# Substitutions in a minibinder directed at an archaeal NusA

A phenylalanine, followed in its loop by a proline, gives this site a hydrophobic landmark amid many lysines and arginines. It belongs to the probable transcription termination protein NusA from a Candidatus Woesearchaeota archaeon, the target of a 63-residue, three-helix minibinder.

Target sequence: MKIKYDIKSMRFISIFEALTGAGVKDCFEHNDRIIFIVKKGDIKKALGVKARNVNKIEKTINKKIKIVEYSDKLEEFIRNIFFPCRIERIEKKDGTILVVPKDKHDRGKMIGKNAENLRLAEKIVKRFFNDVKEIKIPKNF

Starting binder: MTKEELLEMASYVIAYYKQGYFGDPPKNDDEFIKEVLKVLRDYGGTNVTEQDVADAYKEIKKQ

Folding the sequences together gives this model.
Amino acid sequence: MKIKYDIKSMRFISIFEALTGAGVKDCFEHNDRIIFIVKKGDIKKALGVKARNVNKIEKTINKKIKIVEYSDKLEEFIRNIFFPCRIERIEKKDGTILVVPKDKHDRGKMIGKNAENLRLAEKIVKRFFNDVKEIKIPKNF
Amino acid sequence: MTKEELLEMASYVIAYYKQGYFGDPPKNDDEFIKEVLKVLRDYGGTNVTEQDVADAYKEIKKQ
Repeated sequence: MKIKYDIKSMRFISIFEALTGAGVKDCFEHNDRIIFIVKKGDIKKALGVKARNVNKIEKTINKKIKIVEYSDKLEEFIRNIFFPCRIERIEKKDGTILVVPKDKHDRGKMIGKNAENLRLAEKIVKRFFNDVKEIKIPKNF
Repeated sequence: MTKEELLEMASYVIAYYKQGYFGDPPKNDDEFIKEVLKVLRDYGGTNVTEQDVADAYKEIKKQ
């Protein structure tokens, strides 16, 4: 799959990889936050010892970031996207991914203000899993 | 889970919350520490203490 990068994204990738040694699979901006999808196995390098790389990257690029570890397994990728929210189970039905949270507090975190966290999660998943149409987080569980 | 693994996981959880991705963090540090503790215990850290999380929190704040 060919991912189109603008000049800003290429710069962010270069900085990220230089600072962390982690391989970037994808990079894009969402609501003034830069999303880095890192290669499977590179999450510890990306975050660094005691997560020190997060601040270093944010200060260097003057942007907030989100780091997600890639997985070619849909359920694992969903769990990585929503980390550290607690998920009871994940079900797929006709392009809809049902993510059942452990409690209402986790549900609220997964959805976020004005559903922005849920919409970002859908955007991330759809970049790698063509048959996914939406993510739903049930109200009653 | 070793103490070193616990501290590392706690640091990751705290860093993700501080990014603001999950909305506004609790205003009270003690409440935030308890929330992080709940996550760590769910991921297998059943012997985690509030002090363990507080120590990780201090280290993250120094960065």

All structures and binding effects described here were computed, and none was measured. Each mutant was compared with the reference, the best design up to that point, on which it was built. Substituted positions always belong to the binder, and the partners they contact to the target.

## G20A + Y21S + V39Y

In helix 1 of the binder, G20 grazed target R33, while Y21 lay against R33, K66, N117 and L120 and hydrogen-bonded to N117. V39, in helix 2, rested on P84. When the three substitutions were introduced, predicted binding declined. Y39 reached target F83, but binder Y43 lost it, and S21 kept only a backbone bond to N117. The larger residue at 39 may have displaced its neighbour.

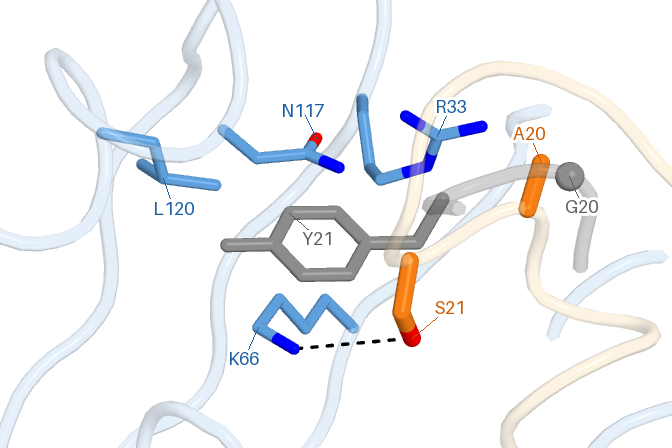
Y21S and G20A beside target R33, K66, N117 and L120, with old side chains gray, new ones orange and target residues blue. In every panel, a dashed line is a polar contact in that particular model; the discussion ignores those that don't recur across predictions.

## V13L + Y21L + E59V

V13 sat on target F83 and P84, Y21 lay between R33 and N117, and E59 in helix 3 formed a salt bridge with K50. The mutant was predicted to be a far poorer binder than the reference. No reliable pose emerged, so the cause could not be traced.

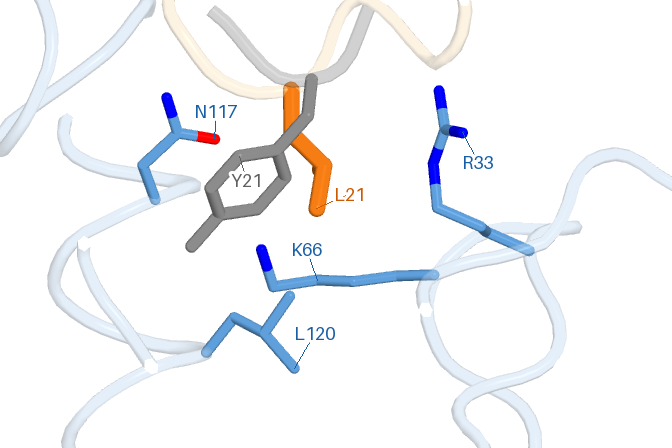
Y21L with target R33, K66, N117 and L120.

## S11A + Y21S + D42Y

S11 touched target K50, Y21 made its broad contact around N117, and D42 in helix 2 lay against R86 and paired with K102. Predicted affinity was about the same, and the reference stayed. A11 still touched K50, and S21 again kept only its backbone bond. Y42 retained R86 and hydrogen-bonded to R79 and the I87 backbone, perhaps offsetting the ring lost at 21.

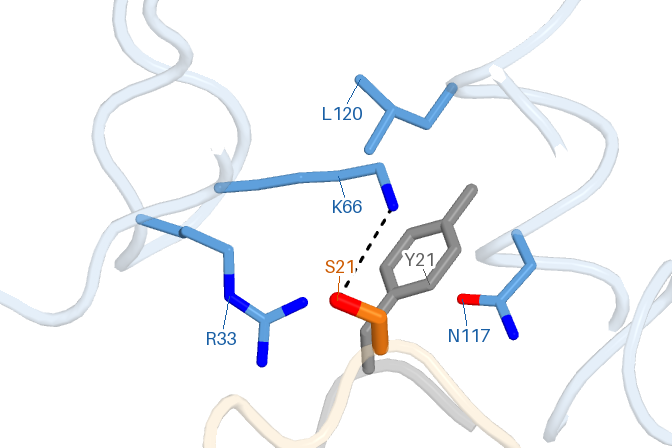
Y21S with target R33, K66, N117 and L120.

## S11I + K18D + E59Y

S11 and E59 both met target K50, whereas K18 in helix 1 only brushed K64. With these substitutions, predicted binding fell steeply, and the complex could not be modelled with confidence. Two bulkier residues may have crowded K50, although no structure confirmed this.

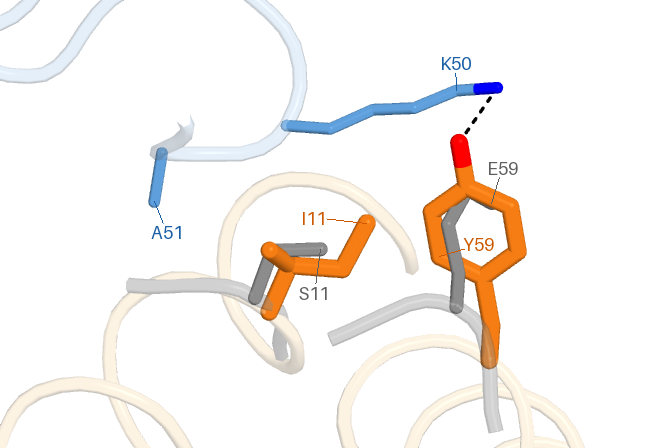
S11I and E59Y with target K50 and A51.

## L7S + E8Y + Y43W

Early in helix 1, L7 leaned on target K50 and E8 hydrogen-bonded to its backbone. Y43, in helix 2, touched F83 and bonded to the C85 backbone. The substitutions were predicted to leave a poorer binder. S7 had no stable partner, Y8 moved to K44, and W43 kept only F83. Losing both hydrogen bonds plausibly outweighed the added aromatic surface.

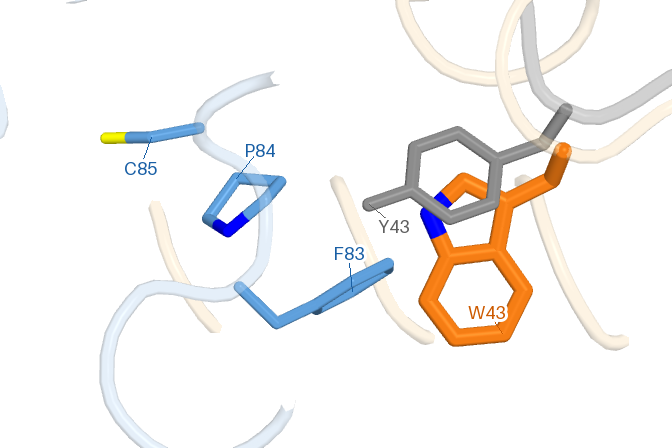
Y43W with target F83, P84 and C85.

## A15V + Y17I + E59D

A15 in helix 1 scarcely reached target A51, Y17 touched P84 and bonded to K109, and E59 paired with K50. The mutant's predicted affinity was higher, and it became the reference. V15 settled against A51 and V54, D59 preserved the salt bridge, and I17 only grazed P84. Better filling of a small hydrophobic space by valine was a likely contribution, though it was not tested alone.

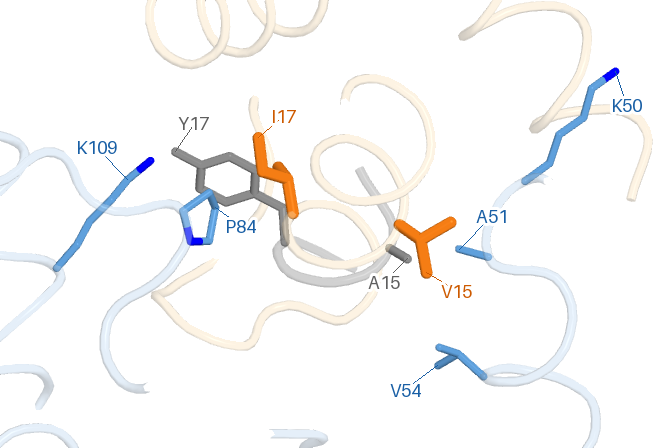
A15V and Y17I with target K50, A51, V54, P84 and K109.

## Y16F + G20A + Y21R

Y16 in helix 1 contacted target L47, F83 and P84 and bonded to the I67 backbone. G20 skimmed R33, and Y21 now lay against R33, I65 and K66, bonding to the I65 backbone. When these substitutions entered the reference, predicted binding improved, and all three were carried forward.

F16 nestled against target I43, L47 and F83, binder Q19 took over the bond to I67, and the A20 backbone bonded to N117. Removing the hydroxyl may have let the ring sit better among nonpolar side chains. R21 lay near the like-charged K109, so its contacts did not explain the gain.

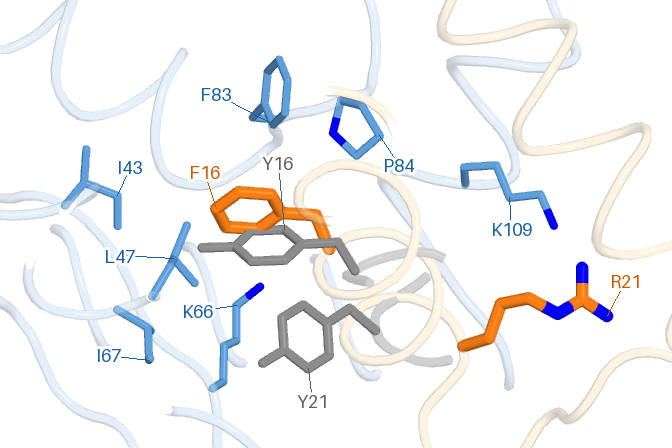
Y16F and Y21R with target I43, L47, K66, I67, F83, P84 and K109.

## Y12H + I17R + D59Q

Y12 in helix 1 covered target K44, L47 and A51, I17 grazed P84, and D59 now paired with R52. Against the new reference, the mutant was predicted to be a much poorer binder. H12 kept only L47, R17 pressed against the positive K109, and Q59 touched K50 without a salt bridge. Reduced packing and less favorable charges probably acted together.

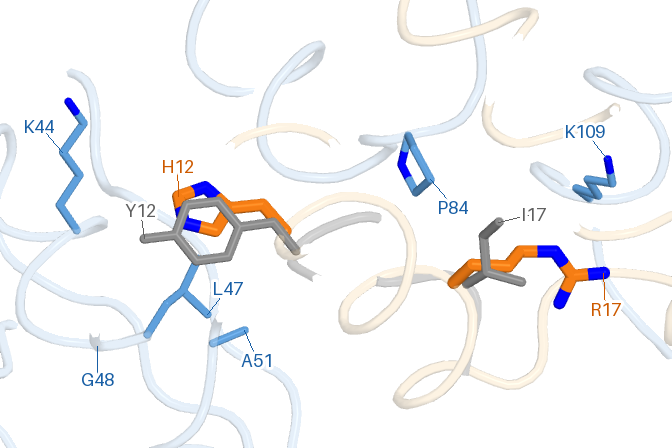
Y12H and I17R with target K44, L47, G48, A51, P84 and K109.

## E8V + F16D + E35D

E8 touched target V49 and bonded to the K50 backbone, F16 occupied the hydrophobic patch, and E35 in helix 2 paired with K109. Predicted affinity was far lower, and no dependable pose was found. A carboxylate would be costly to bury among I43, L47 and F83, and valine has no hydrogen-bonding side chain, but neither explanation was isolated.

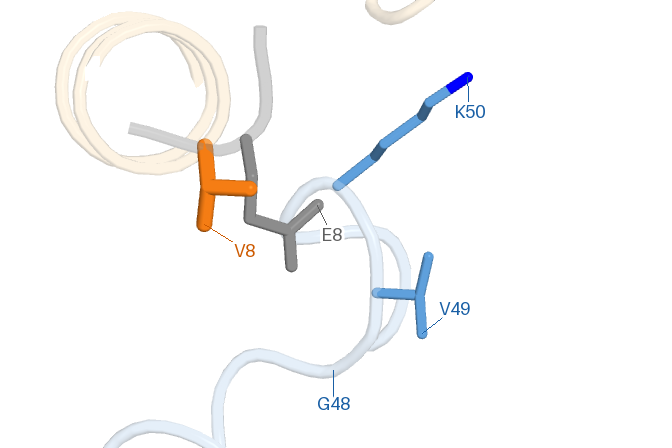
E8V, with the mutant laid onto the reference pose, beside target G48, V49 and K50.

## E8Q + Q19E + Y43F

E8 held the target's K50 backbone. Q19 touched K66 and bonded to R33 and the I67 backbone, while Y43 lay along F83, P84 and R86, bonding to the P84 and C85 backbones. With the substitutions in place, predicted binding declined.

Q8 preserved its contacts. E19 gained salt bridges to R33 and K66 but lost the I67 bond, and F43 kept its packing but neither hydrogen bond. The new charge pairs apparently did not repay these losses.

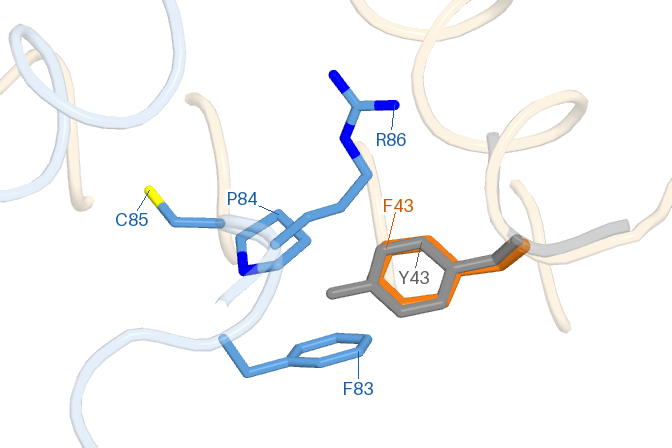
Y43F with target F83, P84, C85 and R86.

## Q19H + F22S + Y43M

Q19 and Y43 bonded to the target backbone, and F22, in the loop after helix 1, rested on R33 and K64. The mutant was predicted to bind far more weakly. H19 exchanged K66 and I67 for V54 and a bond to E58, S22 hardly reached R33, and M43 retained only F83. Removing two rings along with the backbone bonds probably loosened the interface in several places.

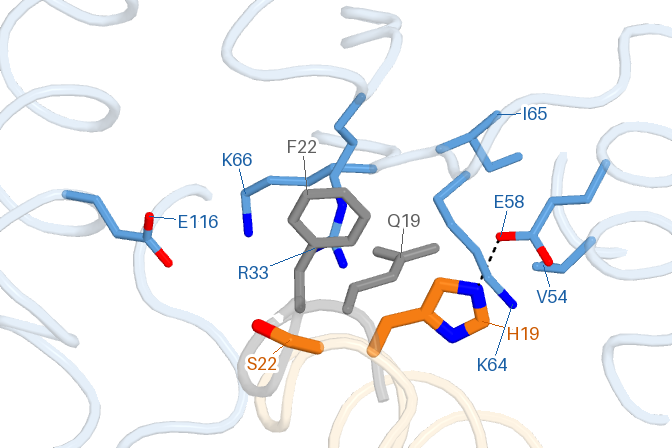
Q19H and F22S with target R33, V54, E58, K64, I65, K66 and E116.

## E8N + F22Q + Q63E

E8 met target V49 and K50, and F22 met R33 and K64. The terminal Q63 lay against R52 and N55, hydrogen-bonding to the latter. Computed affinity was much lower than that of the reference. The shorter N8 kept the K50 bond but lost V49, Q22 shifted to E116, and E63 only skimmed N55. Added negative charge seemed no replacement for close fit, even on this basic surface.

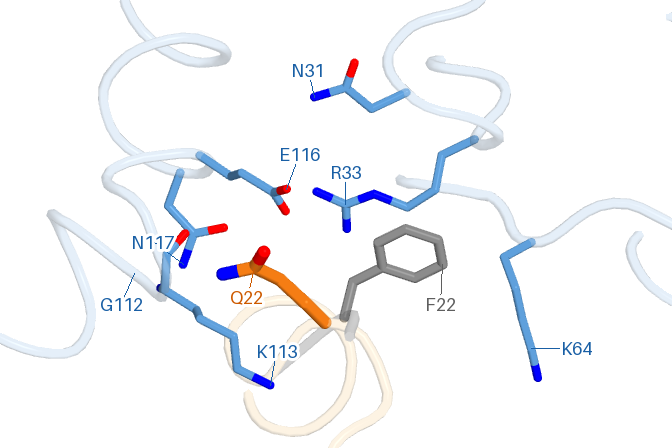
F22Q with target N31, R33, K64, G112, K113, E116 and N117.

## E8Q + Y12E + E35R

E8 bonded to the target's K50 backbone, Y12 spanned K44, L47 and A51, and E35 paired with K109. When these were replaced, predicted binding held roughly steady, and the reference was retained. Q8 added a bond to the G48 backbone, and E12 kept K44 and L47 while forming a salt bridge with K44. These gains may have balanced R35's lack of a steady partner and binder F22's loss of R33 and K64.

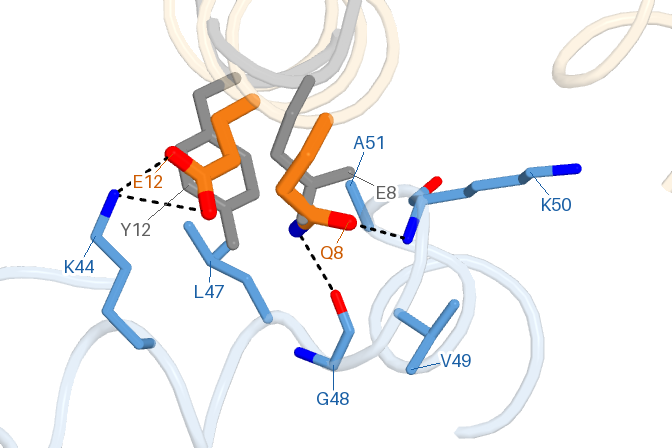
Y12E and E8Q with target K44, L47, G48, V49, K50 and A51.

## S11A + R21K + F22T

S11 touched target K50, R21 sat near K109, and F22 rested on R33 and K64. The substitutions were predicted to leave a far poorer binder. A11 kept K50, K21 met E116 and N117, and T22 only brushed K109 and K113. Binder F16 lost I43, and binder Q19 its bond to I67, suggesting that changes at the helix end had shifted its central contacts.

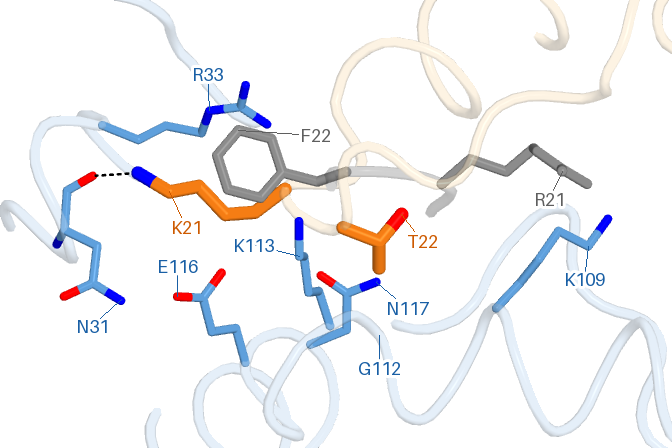
R21K and F22T, with the old binder laid onto the new pose, beside target N31, R33, K109, G112, K113, E116 and N117.

## A20E + D59T + Q63I

The A20 backbone bonded to target N117, D59 paired with R52, and Q63 engaged R52 and N55. Predicted affinity was far lower for this mutant. E20 made only glancing contacts, T59 had no regular partner, and I63 turned to K50. Helix 3 had apparently lost its polar attachments just as position 20 lost its bond.

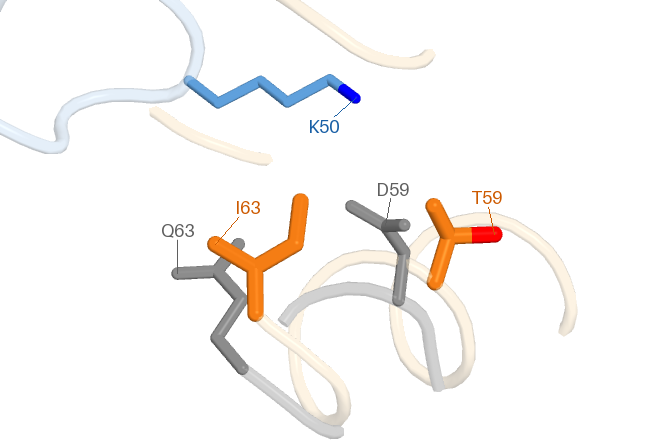
Q63I and D59T, with the old binder laid onto the new pose, beside target K50.

## Y12I + F22V + Y43H

These three aromatic residues covered, respectively, target K44, L47 and A51; R33 and K64; and the loop from F83 to R86. On their replacement, predicted binding declined. I12 kept only L47 and V22 only R33, while H43 retained F83, P84 and the P84 backbone bond but lost C85 and R86. The smaller side chains probably covered too little surface.

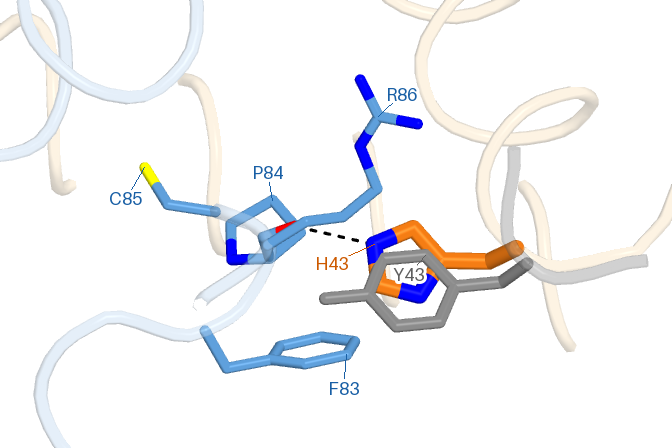
Y43H with target F83, P84, C85 and R86.

## The resulting design and its site

The best design combined A15V + Y17I + E59D with Y16F + G20A + Y21R. It had a confidently modelled interface and was predicted to bind far better than the starting binder.

Final binder: MTKEELLEMASYVIVFIKQARFGDPPKNDDEFIKEVLKVLRDYGGTNVTEQDVADAYKDIKKQ

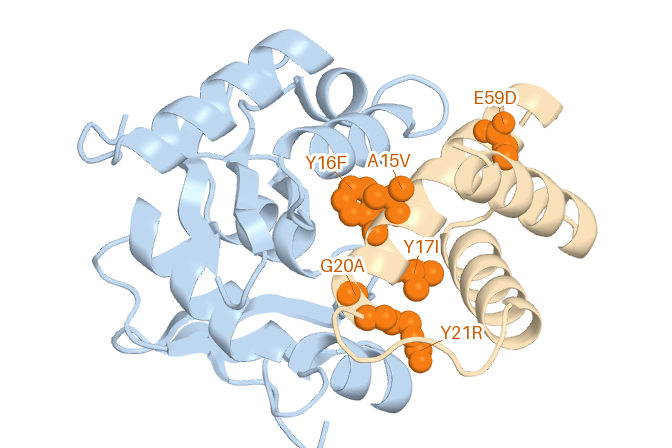
The final complex, with the target pale blue, the binder pale orange and side chains that differ from the start as orange spheres.

Because substitutions always came in groups, the preferences at single positions remained inferences. The predictions favored a hydrophobic centre on helix 1, with binder F16 against target I43, L47 and F83, and binder V15 against A51 and V54. They also favored tyrosine at binder position 43, whose ring covered the F83 loop while its hydroxyl could bond to the backbone. Every mutant that replaced Y43 fared worse, as did every one that replaced binder F22.

Around this centre, the models favored glutamate or glutamine at binder position 8 for the target's K50 backbone, and a residue at 12 that reached both K44 and L47, either tyrosine or glutamate. They further favored glutamine at 19 for I67, alanine at 20 near N117, an acid at 59 for K50 or R52, and glutamine at 63 for N55. The predictions argued against charge in the hydrophobic patch, arginine at 17 facing target K109, and giving up backbone hydrogen bonds merely to add salt bridges.